Substitutions in a Minibinder Against an Immunity Protein 35 Domain

The target is an Immunity protein 35 domain-containing protein from Actinomycetes.

Target sequence: MAAERYRADSENGDHVADPSARTLTRLIATLDLADNTFVVIQPDDEDPDWFTSVVLLDPHTYEVERRDQRTSEHGKATMTNPATIAHDLTTWMTSRDLPDQPPRPTHFQNTP

Starting binder sequence: MDMFNLLREIAKRYGLSSREAHALLRFYFAFREFGYDREYRNSPEAFLRALIAYIEAYPGDPEYFPPSPEEVERILEVLREALQ

All structures and outcomes described here come from computation, and no affinity has been measured.

The first round changes Lys12 to Met in the binder's first helix, where the lysine only grazes target Asn12. Predicted affinity is essentially unchanged, and the starting design remains the parent sequence. Methionine makes the same marginal contact, which suggests that the charge contributes little here.

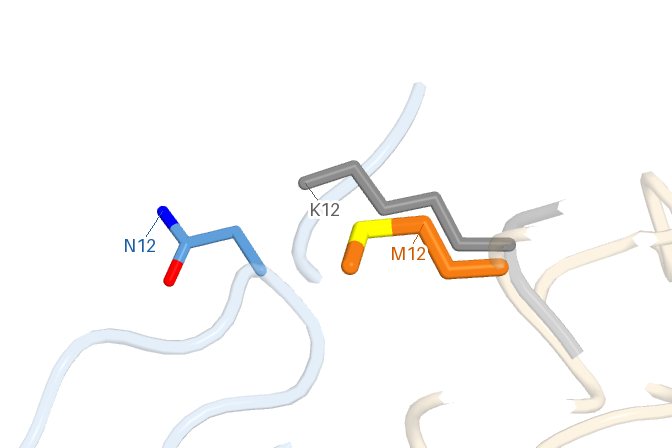
Binder Lys12 to Met beside target Asn12, with the old side chain in gray, the new one in orange and the target in blue. Each close-up shows one of several predicted models, with close polar atoms joined by dashes; the discussion ignores those that don't recur across predictions.

The second round changes Tyr64 to His, in a binder loop where the tyrosine rests against target His74 and Lys76. Predicted binding holds steady, so the substitution is not kept. Histidine retains the His74 contact and trades Lys76 for packing and a hydrogen bond with target Thr111, apparently an even exchange.

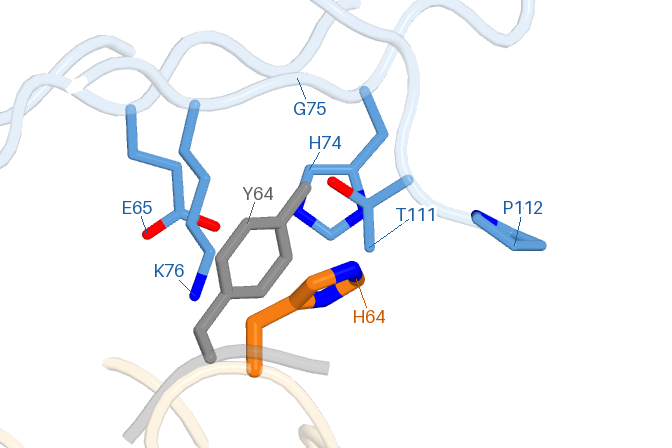
Tyr64 to His, with target His74, Lys76 and Thr111.

In the third round, Phe65 to Leu replaces the neighboring ring, which lies against target Glu63. The variant is expected to bind about as well as the parent sequence, which stays in place. Leucine also reaches Glu63, so this contact does not seem to require an aromatic group.

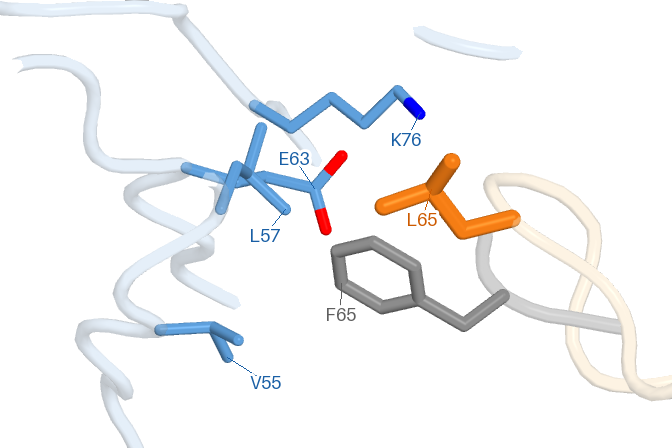
Phe65 to Leu, with target Val55, Leu57, Glu63 and Lys76.

The fourth round combines Tyr64 to Gly with Phe65 to Ala, removing both rings that meet target Glu63, His74 and Lys76. Predicted affinity again barely moves, and neither substitution is retained. The small residues only brush Lys76, while binder Glu63 settles against target His74 and binder Asn5 gains a hydrogen bond to target Arg7. These contacts may compensate, but the rings appear dispensable.

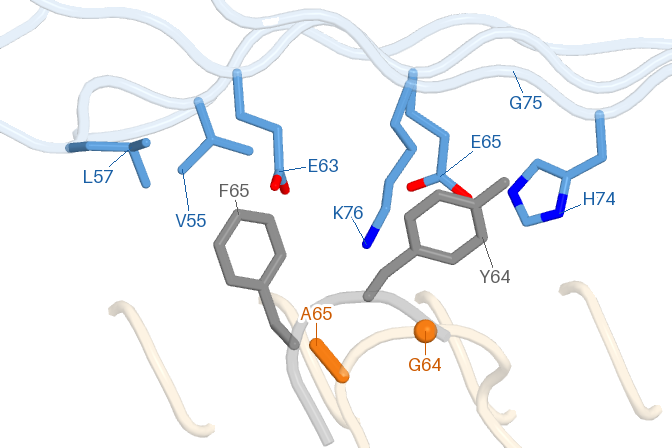
Tyr64 to Gly and Phe65 to Ala, with target Glu63, His74 and Lys76.

The fifth round pairs Arg8 to Leu with Asp37 to Arg. Arg8, in the first helix, lies against target Glu11 and Gly13, whereas the loop residue Asp37 has no lasting contact. Predicted affinity rises, and this variant becomes the parent sequence. The binder shifts, and Leu8 packs against target Phe38, while Arg37 still has no regular partner. Binder Asn5 and Tyr64 gain hydrogen bonds to target Arg7 and the His74 backbone, respectively. Better nonpolar coverage of Phe38 is a plausible cause, as is added positive charge facing an acidic target, but the two substitutions cannot be separated.

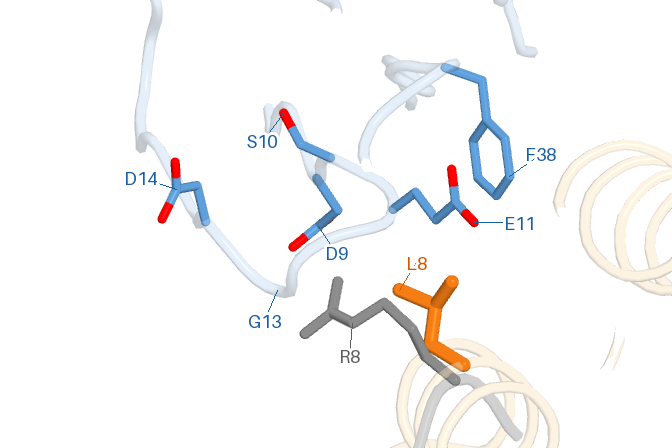
Arg8 to Leu, with target Asp9, Glu11, Gly13 and Phe38.

The sixth round changes Arg41 to Trp in the third helix, where the arginine forms salt bridges with target Glu46 and Asp47. The substitution is expected neither to help nor to hurt, and is set aside. Tryptophan finds no stable contact, but binder Arg32 takes up a salt bridge with Asp47. Neighboring arginines may be able to cover for one another along this acidic loop.

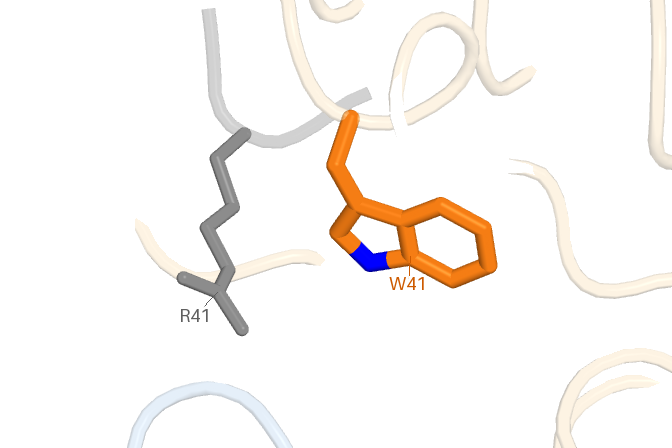
Arg41 to Trp, with the old binder laid onto the new pose and no target residue near enough to draw.

In the seventh round, Ala23 to Gly alters a second-helix position with no persistent target contact. Predicted binding is stronger, and Gly23 is carried forward. Glycine does not engage the target either. Elsewhere, binder Arg32 gains a hydrogen bond to target Gln69, and binder Tyr64 loses its hydrogen bond to His74 and its packing against Lys76. The helix may settle a little differently, but the contacts offer no clear explanation.

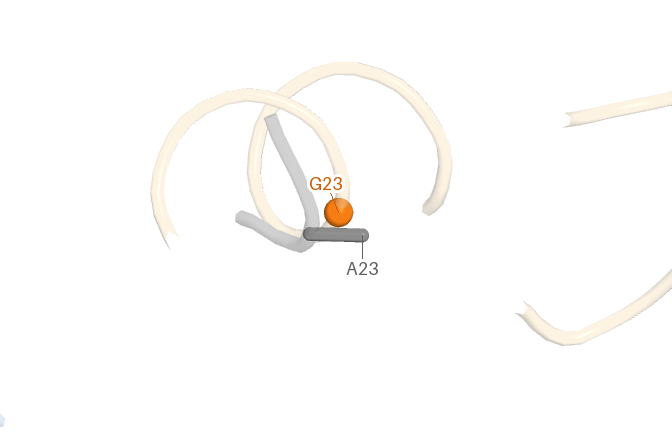
Ala23 to Gly, with no target residue near enough to draw.

The eighth round changes Arg32 to Asp. This second-helix arginine hydrogen-bonds to target Gln42 and Gln69 and lies against Pro48. Predicted affinity falls, so the parent sequence keeps its arginine. Aspartate loses those contacts and sits close to target Asp47, and both the lost hydrogen bonds and the repulsion between carboxylates probably contribute.

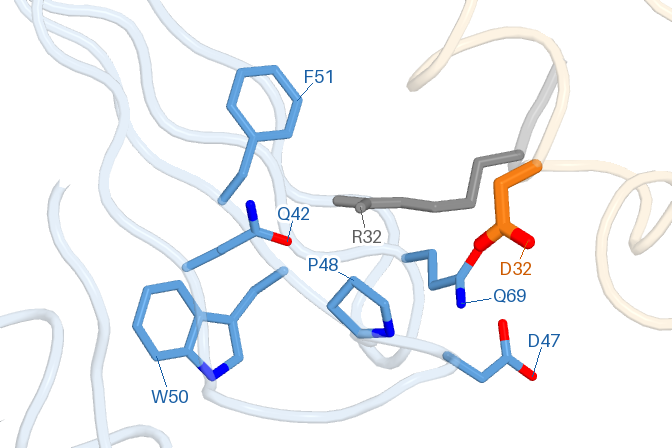
Arg32 to Asp, with target Gln42, Asp47, Pro48 and Gln69.

The ninth round makes Ala30 to Thr, at another second-helix position without a regular partner. Predicted binding stays level, and the parent sequence is unchanged. Threonine just reaches target Arg67, probably too lightly to matter. The hydrogen bond from binder Arg32 to target Gln69 disappears, so its loss alone need not be costly.

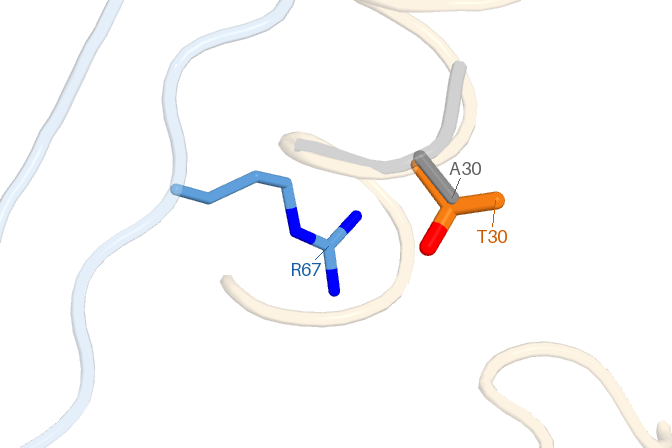
Ala30 to Thr, beside target Arg67.

In the tenth round, Tyr36 to Arg replaces a loop residue that only skims target Asp47. The variant is expected to be a weaker binder and is dropped. Despite its complementary charge, Arg36 makes no steady contact, and binder Arg41 loses its salt bridge to Asp47. Another positive charge beside binder Arg37 and Arg38 may unsettle the loop, or the tyrosine may help to shape it.

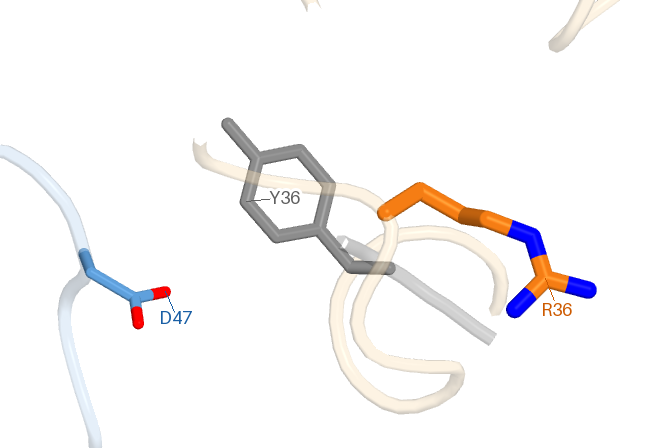
Tyr36 to Arg, beside target Asp47.

The eleventh round combines Asp2 to Gly with Glu33 to Lys. Near the binder's amino terminus, Asp2 forms a salt bridge with target Arg7, while Glu33 in the second helix pairs with target Arg67 and lies against Gln69. Predicted binding is much weaker, and both substitutions are discarded. No reliable bound arrangement emerges, so new contacts cannot be assigned. Removing both acidic partners and introducing a positive charge near Arg67 could account for this, though the share of each substitution is unknown.

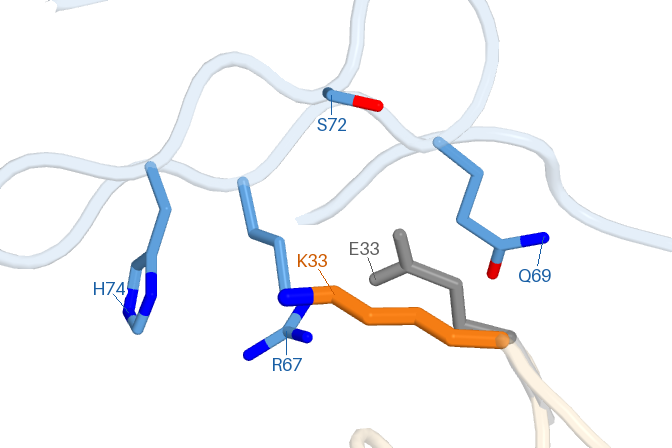
Glu33 to Lys, with the variant laid onto the earlier design's pose beside target Arg67, Gln69, Ser72 and His74.

The twelfth round changes Arg26 to Phe in the second helix. The arginine forms a salt bridge with target Glu65 but also lies near the positive charge of target Lys76. The substitution is expected to hurt and is not adopted. Phenylalanine packs against target Phe51 and Glu65, yet cannot hydrogen-bond to the carboxylate. Losing that polar partnership seems to outweigh the new packing and any relief from repulsion.

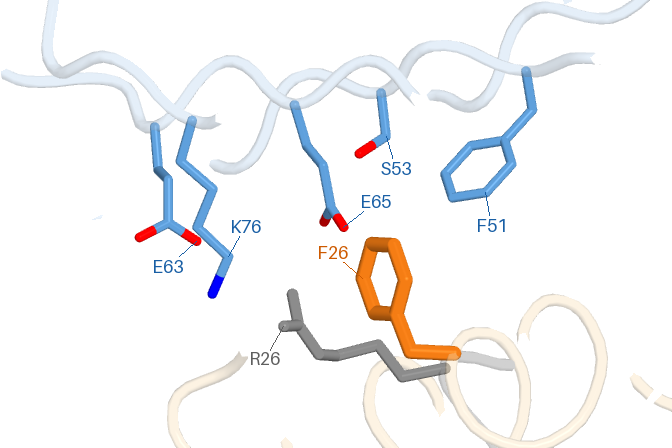
Arg26 to Phe, with target Phe51, Glu65 and Lys76.

In the thirteenth round, Glu33 to Asp shortens the side chain that pairs with target Arg67 and rests against Gln69. Predicted affinity falls, and glutamate is retained. Aspartate preserves the salt bridge but no longer packs against Gln69, which also loses its hydrogen bond from binder Arg32. Reach therefore appears to matter here even when the charge is conserved.

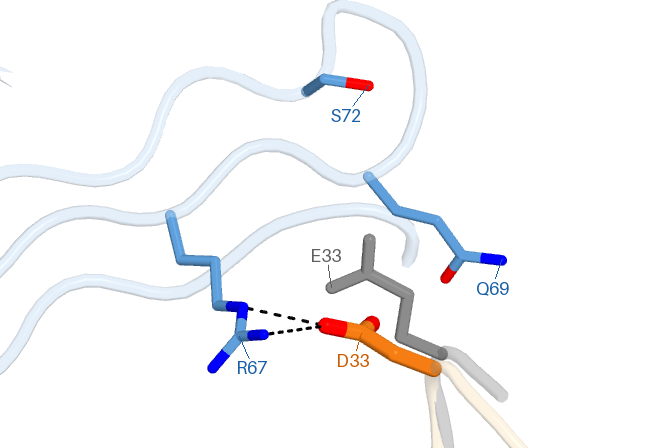
Glu33 to Asp, with target Arg67, Gln69 and Ser72.

The fourteenth round changes Lys12 to Ala. In the current parent sequence, the lysine lies against target Asn12 and hydrogen-bonds to its backbone. Predicted binding is weaker, so Lys12 stays. Alanine makes no lasting contact. Since methionine is tolerated in the first round, length may count for more than charge, although that comparison involves an earlier pose in which lysine makes little contact.

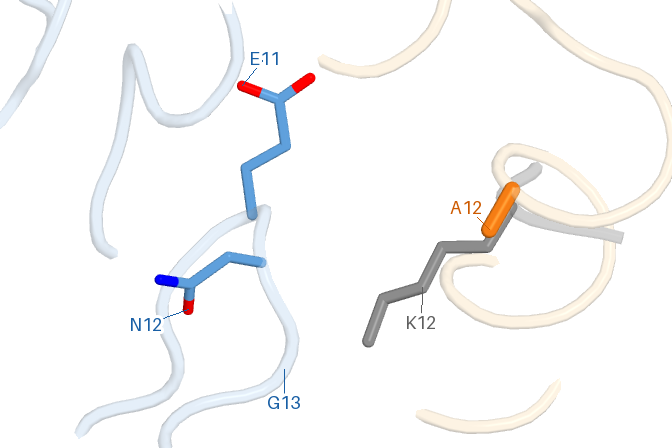
Lys12 to Ala, with target Glu11, Asn12 and Gly13.

The fifteenth round couples Asp2 to Glu with Phe29 to Leu. Asp2 pairs with target Arg7, and Phe29, in the second helix, covers target Val40 and Phe51. Predicted affinity falls sharply, and the pair is rejected. Glu2 fails to maintain the salt bridge, while Leu29 keeps Phe51 but loses Val40. Both changes are chemically conservative, suggesting a need for precise geometry at one or both positions.

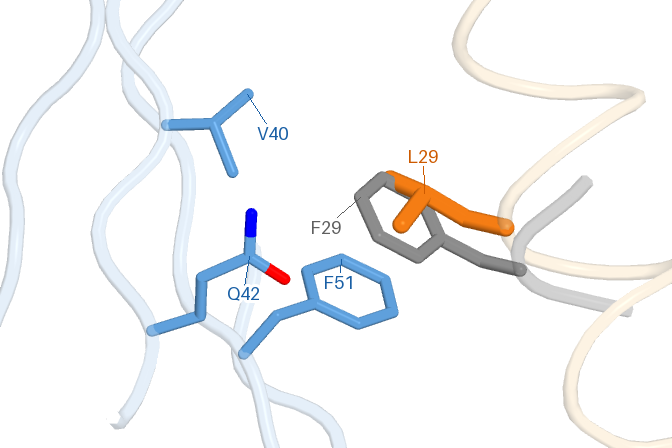
Phe29 to Leu, with target Val40, Gln42 and Phe51.

The sixteenth round makes Arg26 to Gln, again replacing the arginine that pairs with target Glu65 close to Lys76. This variant is expected to be a stronger binder and becomes the parent sequence. Glutamine hydrogen-bonds to Glu65 without bringing a positive charge near Lys76. Binder Arg32 also gains a hydrogen bond to the backbone of target Trp50, and binder Tyr64 meets target Thr111. Taken with the phenylalanine result, this suggests that the site prefers a neutral hydrogen-bond donor.

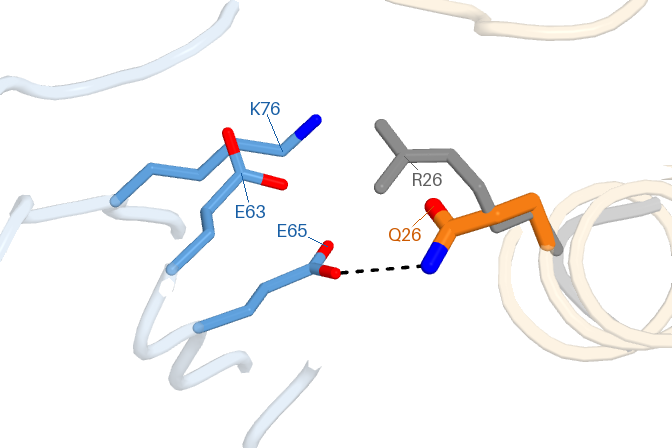
Arg26 to Gln, with target Glu63, Glu65 and Lys76.

In the seventeenth round, binder Glu63 to Lys reverses the charge of a loop residue that has no consistent target contact. Predicted affinity shows no clear change, and the substitution is not carried forward. Lysine lies against target His74 and Thr111, but like the earlier changes in this loop, the added contact seems to count for little.

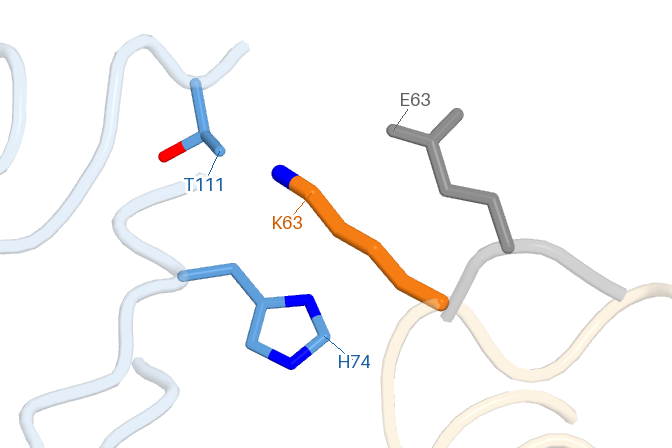
Binder Glu63 to Lys, with the old binder laid onto the new pose beside target His74 and Thr111.

The eighteenth round changes Arg32 to Tyr. The arginine now rests on target Pro48 and hydrogen-bonds to Gln42 and to the backbone of Pro48 and Trp50. The substitution is expected to hurt severely, and Arg32 is kept. Tyrosine preserves only the packing against Pro48, the binder shifts, and binder Glu33 loses touch with target Gln69. Like aspartate, tyrosine probably cannot stand in for a long, flexible side chain that donates hydrogen bonds in several directions.

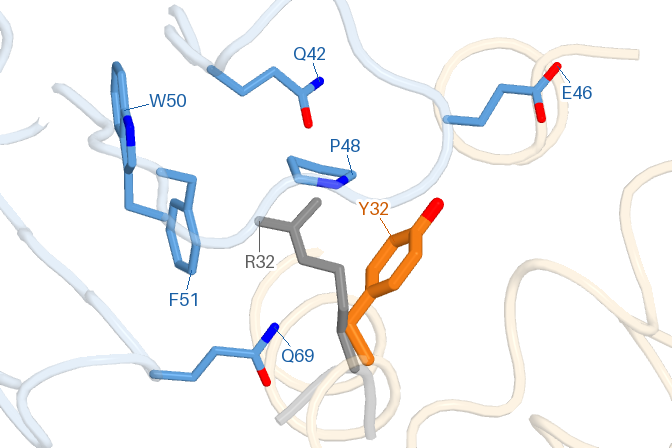
Arg32 to Tyr, with target Gln42, Pro48, Trp50 and Gln69.

The nineteenth round changes Phe4 to Tyr in the first helix, where the ring lies across target Asp9, Val40 and Gln42. Predicted binding is weaker, and the parent sequence stands. Tyrosine keeps these contacts and adds a hydrogen bond to the Asp9 backbone, but binder Arg32 loses its bond to target Trp50 and binder Tyr64 leaves target Thr111. The hydroxyl may be costly to bury or may nudge the binder, though the local contacts alone do not explain the decline.

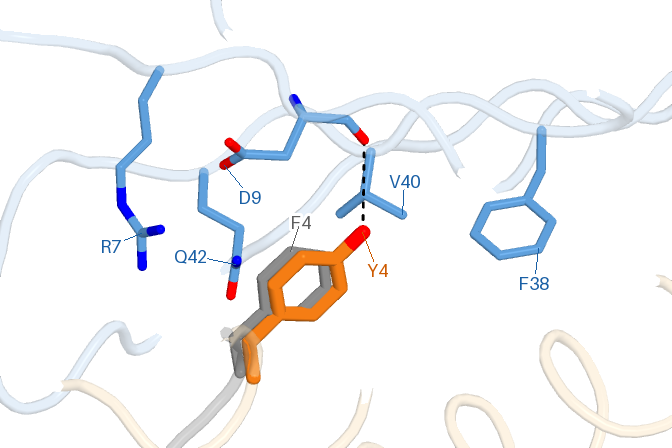
Phe4 to Tyr, with target Asp9, Val40 and Gln42.

The best design is thus the parent sequence from the sixteenth round, carrying Arg8 to Leu, Ala23 to Gly, Arg26 to Gln and Asp37 to Arg. Its interface is modelled with confidence, and it is expected to be a much stronger binder than the starting design.

Final binder sequence: MDMFNLLLEIAKRYGLSSREAHGLLQFYFAFREFGYRREYRNSPEAFLRALIAYIEAYPGDPEYFPPSPEEVERILEVLREALQ

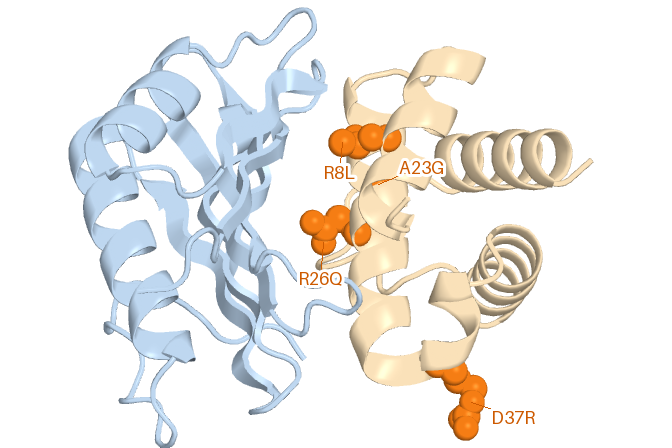
The final complex, with the target in pale blue, the binder in pale orange and the side chains that differ from the start as orange spheres.

The predictions favor a binder that covers the nonpolar face of the target's strands and surrounds it with well-placed polar groups. Binder Leu8, Ala21, His22 and Leu25 gather around target Phe38, while Phe4 and Phe29 cover Val40, with Phe29 extending to Phe51. Phenylalanine is preferred to tyrosine at position 4. Phe29 and the Asp2 salt bridge to target Arg7 are best preserved, although neither is varied alone.

Around this core, the predictions favor a neutral donor at binder position 26 for target Glu65, arginine at 32 for target Gln42 and the Pro48 and Trp50 backbone, and the full length of glutamate at 33 for target Arg67 and Gln69. A long side chain at 12, tyrosine at 36 and, for unclear reasons, glycine at 23 are also favored. Binder Ser18 hydrogen-bonds to target Glu11, and Arg38 and Arg41 meet the target's acidic Glu46 and Asp47, although Arg41 appears replaceable, as do binder residues 63 to 65. The changes to avoid are those that place like charges together near target Asp47, Arg67 or Lys76, put an aromatic ring in place of the hydrogen-bond donors at 26 and 32, or shorten a side chain that needs its reach.